Engineer: The target is a DUF2147 domain-containing protein from Acidocella sp. Its sequence: MRRNGYLALLFGALLFAPLTPAHATPSTVAASGQMMDEPPIGRWMTPDRDAVIQIAPCGTELCGQIVGMVLQPTDPVPRDWTGASLCGLTIIHAAAEREGDGRVLWRGSIINPHDGAAYHAQLTVGADHRLHLRGYVALPVFGLTQRWTAYNGPDATMDCRLSPTPRPMMTSASS
The starting binder, a 72-residue minibinder and our first reference: MRYKVEFENEEEMREMLEEVKEFMRKLGIPLYPSENPRGKILLQTDDGAFVKINGEYEVWSQEDLEEYKRSQ

Analyst: Every structure and every binding outcome discussed here is computed; none has been measured.

Engineer: Step 1 combines F to V at position 23, I to T at 29, L to F at 43 and D to F at 47. In the reference, helix residue F23 packs against the target's Y119 and V137, loop residue I29 grazes its G143 and L144, strand residue L43 rests on its F142, and loop residue D47 forms a salt bridge with its R134. Is this variant going to bind the target worse?

Analyst: Yes, far worse, by prediction, so the reference stays. The model finds no dependable placement, so no new contacts can be read. One plausible factor is F23V, which swaps a broad aromatic ring for a small side chain, but the four mutations can't be separated.

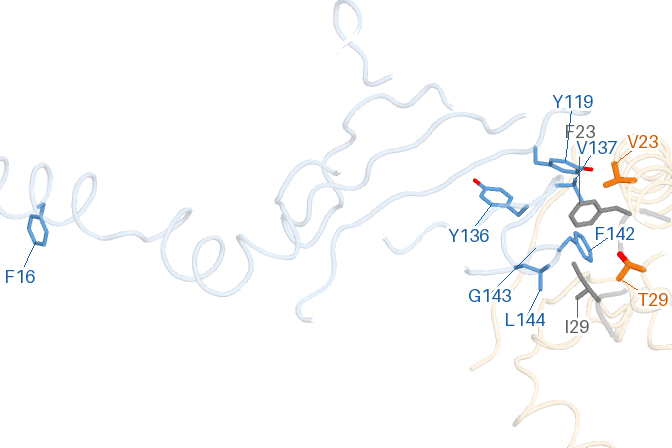
F23V and I29T, with the old side chains gray, the new ones orange and target residues including Y119, V137, F142 and L144 blue. Only one of the repeated predictions is pictured each time, with dashes for its possible hydrogen bonds; the discussion ignores those that don't recur across predictions.

Engineer: Step 2 takes V to F at position 5, F to L at 23, M to Q at 24 and L to P at 27. V5, on the first strand, packs on the target's L139. The other three share the helix: F23 sits on Y119 and V137, M24 on F142, and L27 on F11 and G12. What consequence does this set have for binding?

Analyst: Binding is predicted to become far weaker, and the reference is kept. Again there is no trustworthy pose. Proline tends to break helices, so L27P may disrupt the very segment that carries these contacts, though the other mutations could contribute.

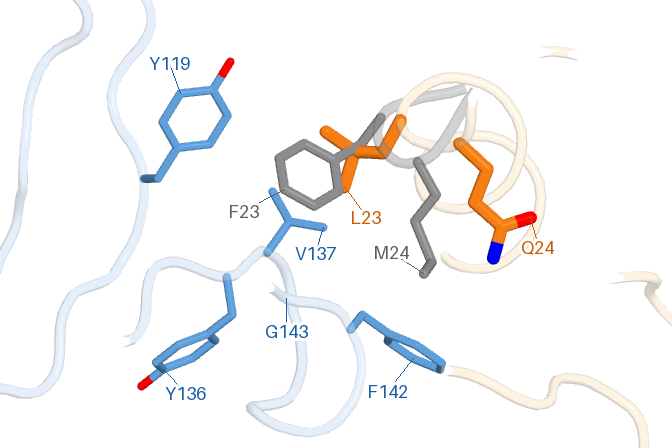
F23L and M24Q, the variant laid onto the earlier design's pose, near target residues Y119, V137 and F142.

Engineer: Step 3 pairs L to A at position 43 with D to R at 47. L43 covers the target's F142, and D47 holds its salt bridge with R134. Does the double variant enhance binding?

Analyst: No, predicted binding is about unaltered, and the reference remains. A43 still touches F142. R47 now sits near the like-charged R134, but it also packs on V141 and hydrogen-bonds to T145, while the binder's T45 gains a hydrogen bond to the backbone of V141. These new contacts may offset the lost salt bridge.

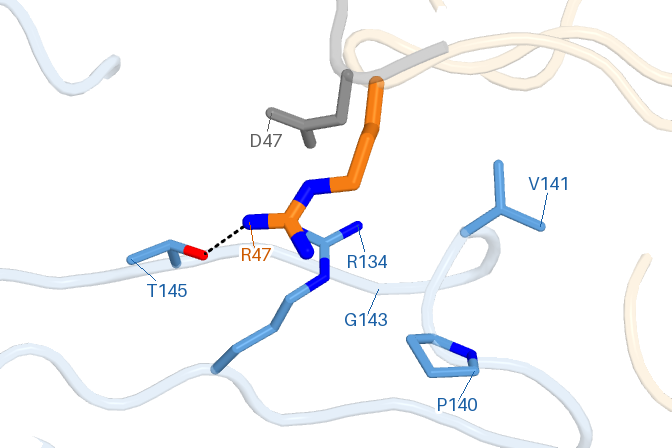
D47R beside target residues R134, V141 and T145.

Engineer: Step 4 is a single mutation, L to F at position 27, on the helix. L27 packs against the target's F11 and G12. Is the L27F variant going to bind the target worse?

Analyst: No, better, according to the prediction, and it becomes the new reference. F27 keeps F11 and adds Y119. The larger aromatic side chain probably covers more of this greasy, ring-bearing patch. Since nothing else changes, the gain belongs to this mutation.

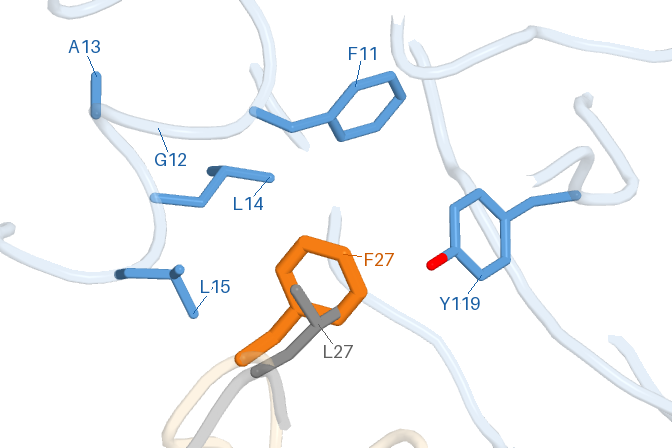
L27F among target residues F11, G12 and Y119.

Engineer: Step 5 is I to M at position 29, in the loop after the helix, where I29 now packs on the target's L144. What consequence does it have for binding?

Analyst: Binding is expected to become weaker, so the reference stands. M29 reaches both G143 and L144, yet the whole pose shifts and the binder's M24 loses F142. The longer side chain may fit only by displacing its neighbors.

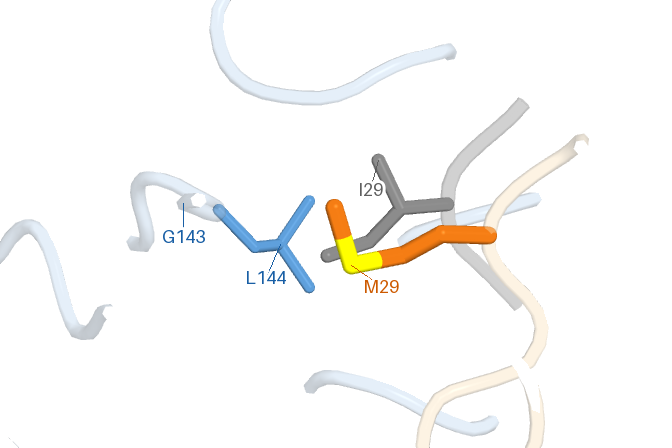
I29M beside target residues G143 and L144.

Engineer: Step 6 is F to W at position 50, on the fourth strand. F50 packs on the target's F142. Does the F50W variant enhance binding?

Analyst: No, it is predicted to reduce binding severely, and the reference is retained. The model can't settle on a pose. W is bulkier than F, so crowding is a reasonable guess, and here no other mutation shares the blame.

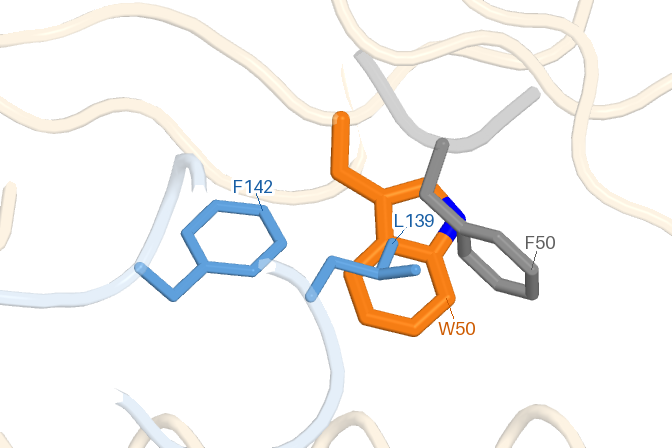
F50W near target residues L139 and F142.

Engineer: Step 7 brings M to F at position 24, T to V at 45, D to E at 46 and E to R at 56. M24 packs on the target's F142, T45 only skims V141, and D46 and E56 have no steady contact. Is this variant going to bind the target worse?

Analyst: No, better, in the model's estimate, and all four mutations enter the reference. F24 still packs on F142, V45 lightly meets V141 and F142, and positions 46 and 56 remain without contacts as the pose shifts. More greasy surface around F142 may help, but the credit can't be divided.

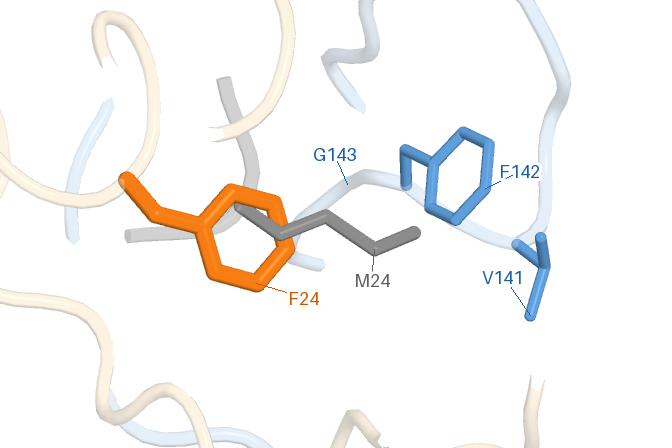
M24F beside target residues V141, F142 and G143.

Engineer: Step 8 has I to V at position 29, G to M at 39, V to T at 45 and F to L at 50. I29 packs on the target's L144, V45 lightly meets V141 and F142, F50 packs on F142, and G39 touches nothing steadily. What consequence does this have for binding?

Analyst: Predicted binding becomes far weaker, and the reference doesn't change. With no reliable pose, the contacts don't show which mutation is responsible.

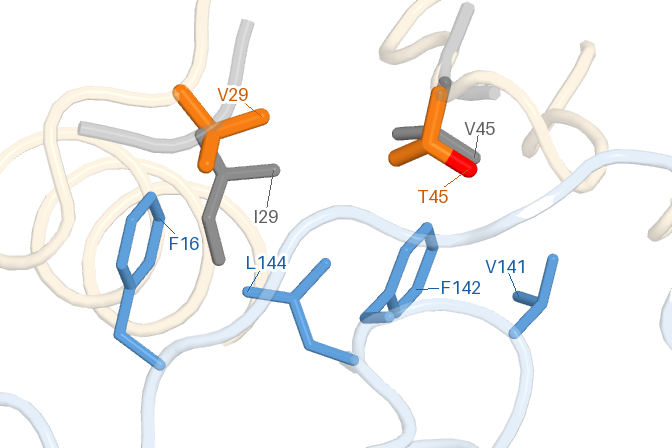
I29V and V45T, the variant laid onto the earlier design's pose, near target residues V141, F142 and L144.

Engineer: Step 9 joins E to I at position 19, F to L at 23, F to Y at 27 and D to Y at 47. E19 packs on the target's V137, F23 on Y119 and V137, and F27 on L15 and Y119, while D47 pairs with R134. Does this variant enhance binding?

Analyst: No, it is predicted to reduce binding sharply; the reference holds. The interface can't be placed with confidence. Losing the ring at position 23 is again a possible cause, though not an isolated one.

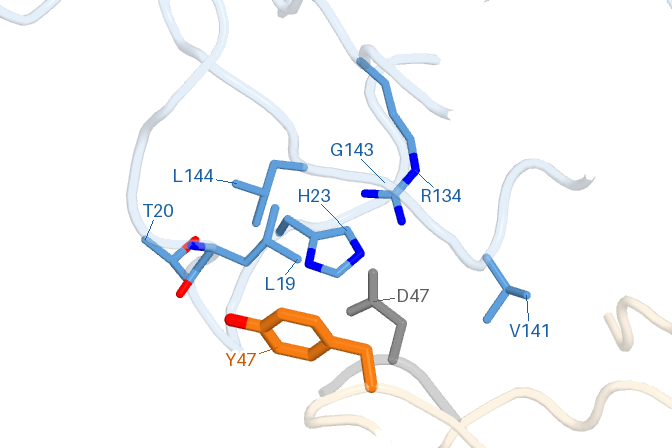
D47Y, the variant laid onto the earlier design's pose, near target residues R134, V141 and L144.

Engineer: Step 10 changes the first strand and its lead-in with Y to P at position 3, K to L at 4 and E to K at 6, plus F to I at 50. Y3 grazes the target's L139 and P140, F50 packs on F142, and K4 and E6 have no steady contact. Is this variant going to bind the target worse?

Analyst: No, better, as predicted, and it becomes the reference. L4 now packs on V141, and I50 keeps F142. The binder's F23 gains L144, and F24 gains G143 and L144, while V20 loses V137 and V59 loses V141. Placing a greasy L4 against V141 is a likely help, but the four mutations arrive together.

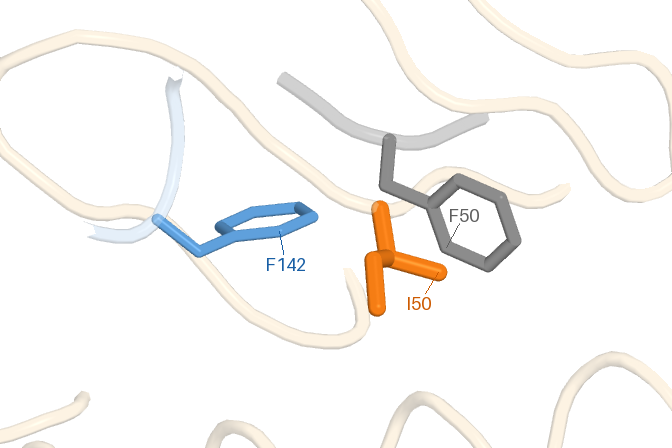
F50I beside target residue F142.

Engineer: Step 11 tries L to Q at position 4, V to I at 20, F to N at 23 and K to E at 26. L4 packs on the target's V141, V20 on F142, and F23 on Y119, V137, G143 and L144. K26 forms a salt bridge with D115 and a hydrogen bond to Y119. What consequence does this have for binding?

Analyst: Binding is predicted to become far weaker, and the reference stays put. No pose can be trusted. K26E would set a negative charge facing the negative D115, a probable contributor among several.

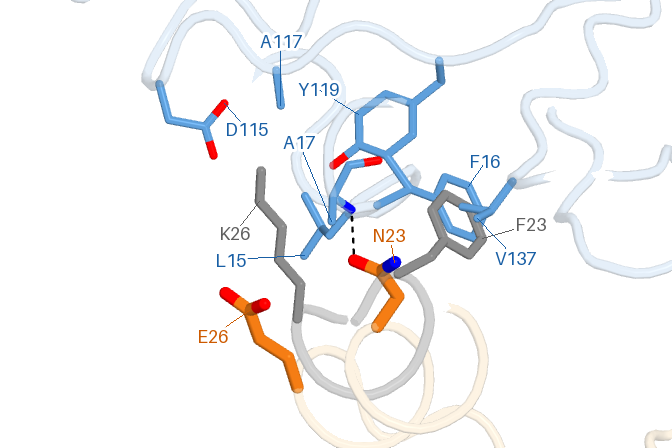
F23N and K26E near target residues D115, Y119 and V137.

Engineer: Step 12 is E to D at position 22, on the helix, where E22 has no steady target contact. Does the E22D variant enhance binding?

Analyst: No, binding is predicted to be about unaltered, and the reference is kept. D22 makes no steady contact either. Both residues are acidic and sit off the interface, which fits the flat result.

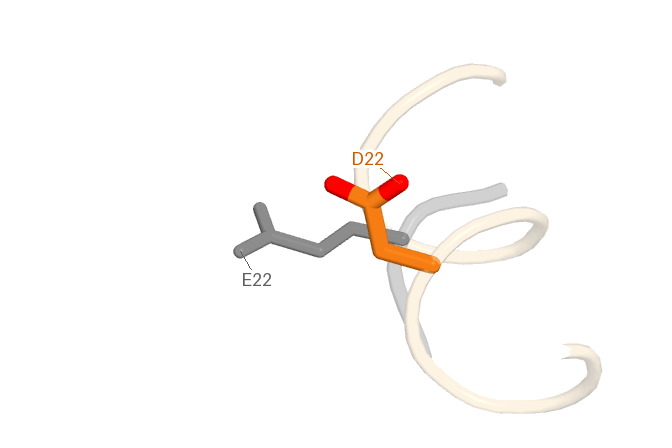
E22D, with no target residue close enough to be drawn.

Engineer: Step 13 groups M to Q at position 16, E to R at 19, F to L at 23 and I to L at 50. M16 packs on the target's A138, E19 on V137, F23 on Y119, V137, G143 and L144, and I50 on F142. Is this variant going to bind the target worse?

Analyst: Yes, far worse, on prediction, leaving the reference as it was. The binding pose is lost. M16Q puts a polar group where a greasy one met A138, which may hurt, but any of the four could matter.

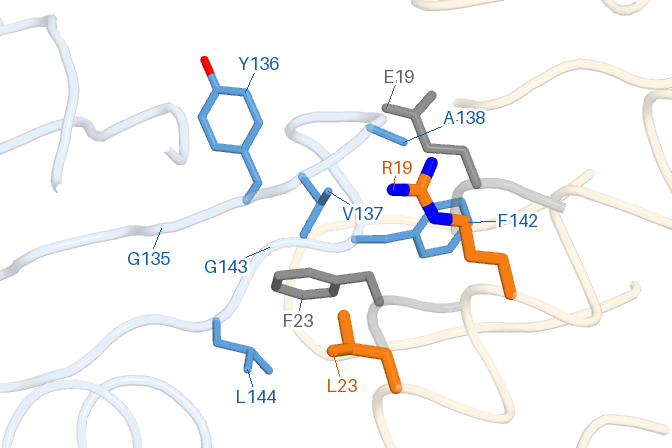
F23L and E19R near target residues V137, A138, G143 and L144.

Engineer: Step 14 holds F to I at position 23, I to Q at 29, L to V at 43 and D to E at 47. F23 has the same four partners, I29 currently has no steady contact, L43 packs on the target's F142, and D47 pairs with R134 and touches V141. What consequence does this have for binding?

Analyst: Much weaker binding is predicted, so the reference persists. The model offers no dependable contacts. D47E preserves the negative charge, so charge loss isn't the explanation; the missing ring at 23 may be.

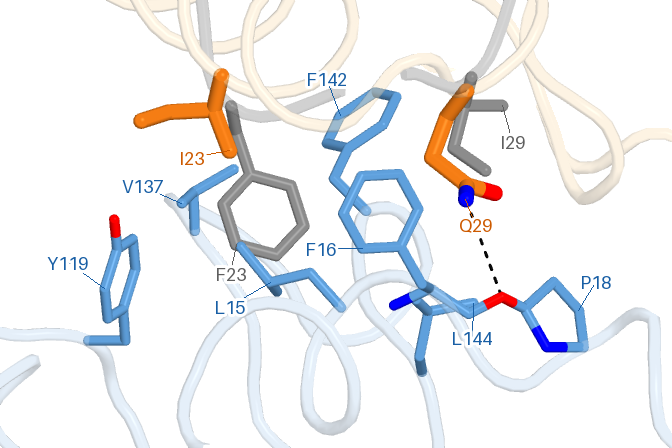
F23I and I29Q near target residues Y119, V137, F142 and L144.

Engineer: Step 15 sets I to V at position 29 and P to T at 33. Neither old residue has a steady target contact. Does this variant enhance binding?

Analyst: Yes, it is predicted to enhance binding, and it becomes the reference. V29 now packs on the target's L144, while T33 touches nothing. A compact greasy side chain suits L144, though T33 can't be ruled out as a contributor.

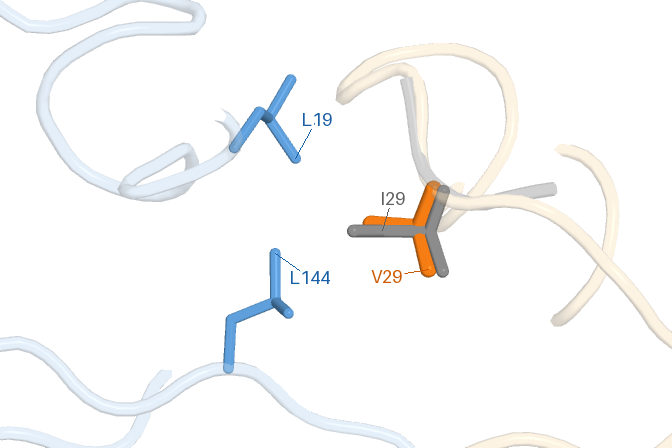
I29V, the old binder laid onto the new pose, near target residues L19 and L144.

Engineer: Step 16 couples K to Q at position 26 with V to L at 59. K26 has its salt bridge with the target's D115 and hydrogen bond to Y119; V59, on the last strand, packs on L139 and F142. Is this variant going to bind the target worse?

Analyst: Yes, far worse, the prediction says, and the reference survives. Q26 keeps the hydrogen bond but, being uncharged, loses the salt bridge, a likely cost. L59 packs on V141 and F142. Elsewhere, the binder's V5 loses L139 and F27 loses G12, so V59L may share the blame.

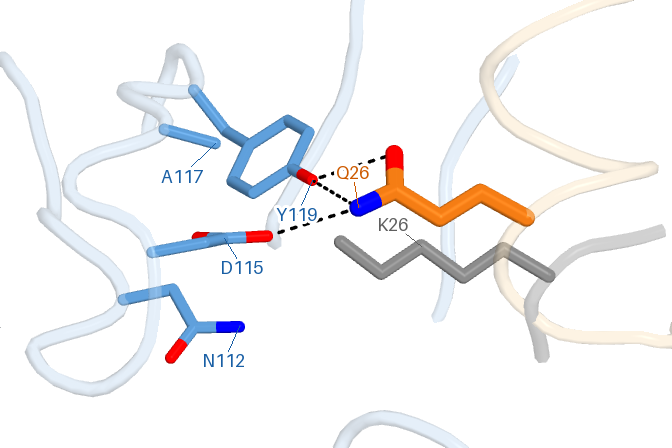
K26Q near target residues N112, D115 and Y119.

Engineer: Step 17 makes F to Y at position 24, F to W at 27, V to T at 45 and A to E at 49. F24 packs on the target's F142, G143 and L144; F27 on G12, A13, Y119 and L144; V45 on F142; and A49 barely meets F142. What consequence does this have for binding?

Analyst: Binding is predicted to become weaker, and the reference is unchanged. Y24 gains a hydrogen bond to the backbone of F142, W27 keeps only Y119 and L144, T45 still packs on F142, and E49 skims V141. The binder's M16 gains F142 and F23 gains G135 and Y136, but L43 and I50 lose F142 and D47 loses V141. A charged E49 beside greasy residues may be unfavorable.

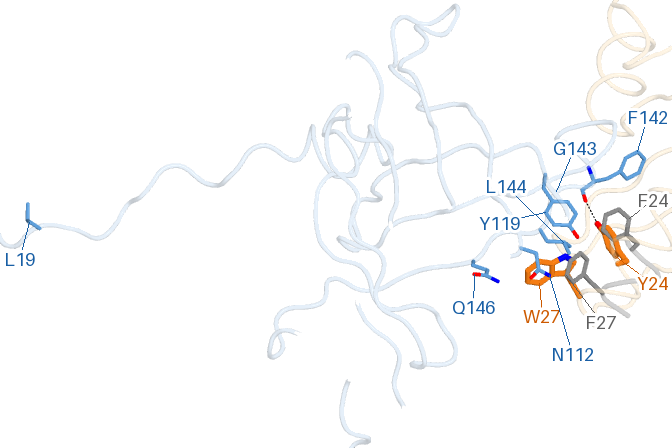
F27W and F24Y near target residues Y119, F142, G143 and L144.

Engineer: Which design finishes as the overall best?

Analyst: The one from step 15, predicted to bind far better than the start. It carries Y3P, K4L, E6K, M24F, L27F, I29V, P33T, T45V, D46E, F50I and E56R. Its sequence: MRPLVKFENEEEMREMLEEVKEFFRKFGVPLYTSENPRGKILLQVEDGAIVKINGRYEVWSQEDLEEYKRSQ

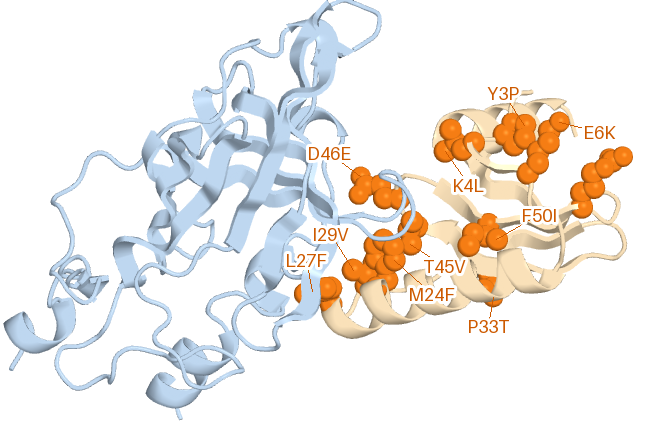
The whole final complex, target pale blue and binder pale orange, with side chains that differ from the start as orange spheres.

Engineer: So what does this target want from a binder?

Analyst: The predictions favor a greasy helix face with one well-placed positive charge. F27 has the clearest support, since L27F helps alone; P, Y and W there appear only in losing groups. F23 should probably stay F: V, L, I and N all fall in losing groups, though never alone. F24 also looks favorable, with the same caution. K26 suits the target's D115, and both sets that remove its charge lose badly.

Around the target's V141 and F142, the predictions favor greasy side chains: L at 4, V at 45 and I at 50. Avoid W at 50, which fails alone. Position 29 favors compact V against L144 over the longer M, although V also appears in one losing group. D47 pairs with R134, yet R there is tolerated alongside L43A, so that salt bridge looks useful rather than essential. Position 22, away from the contacts, accepts either acid.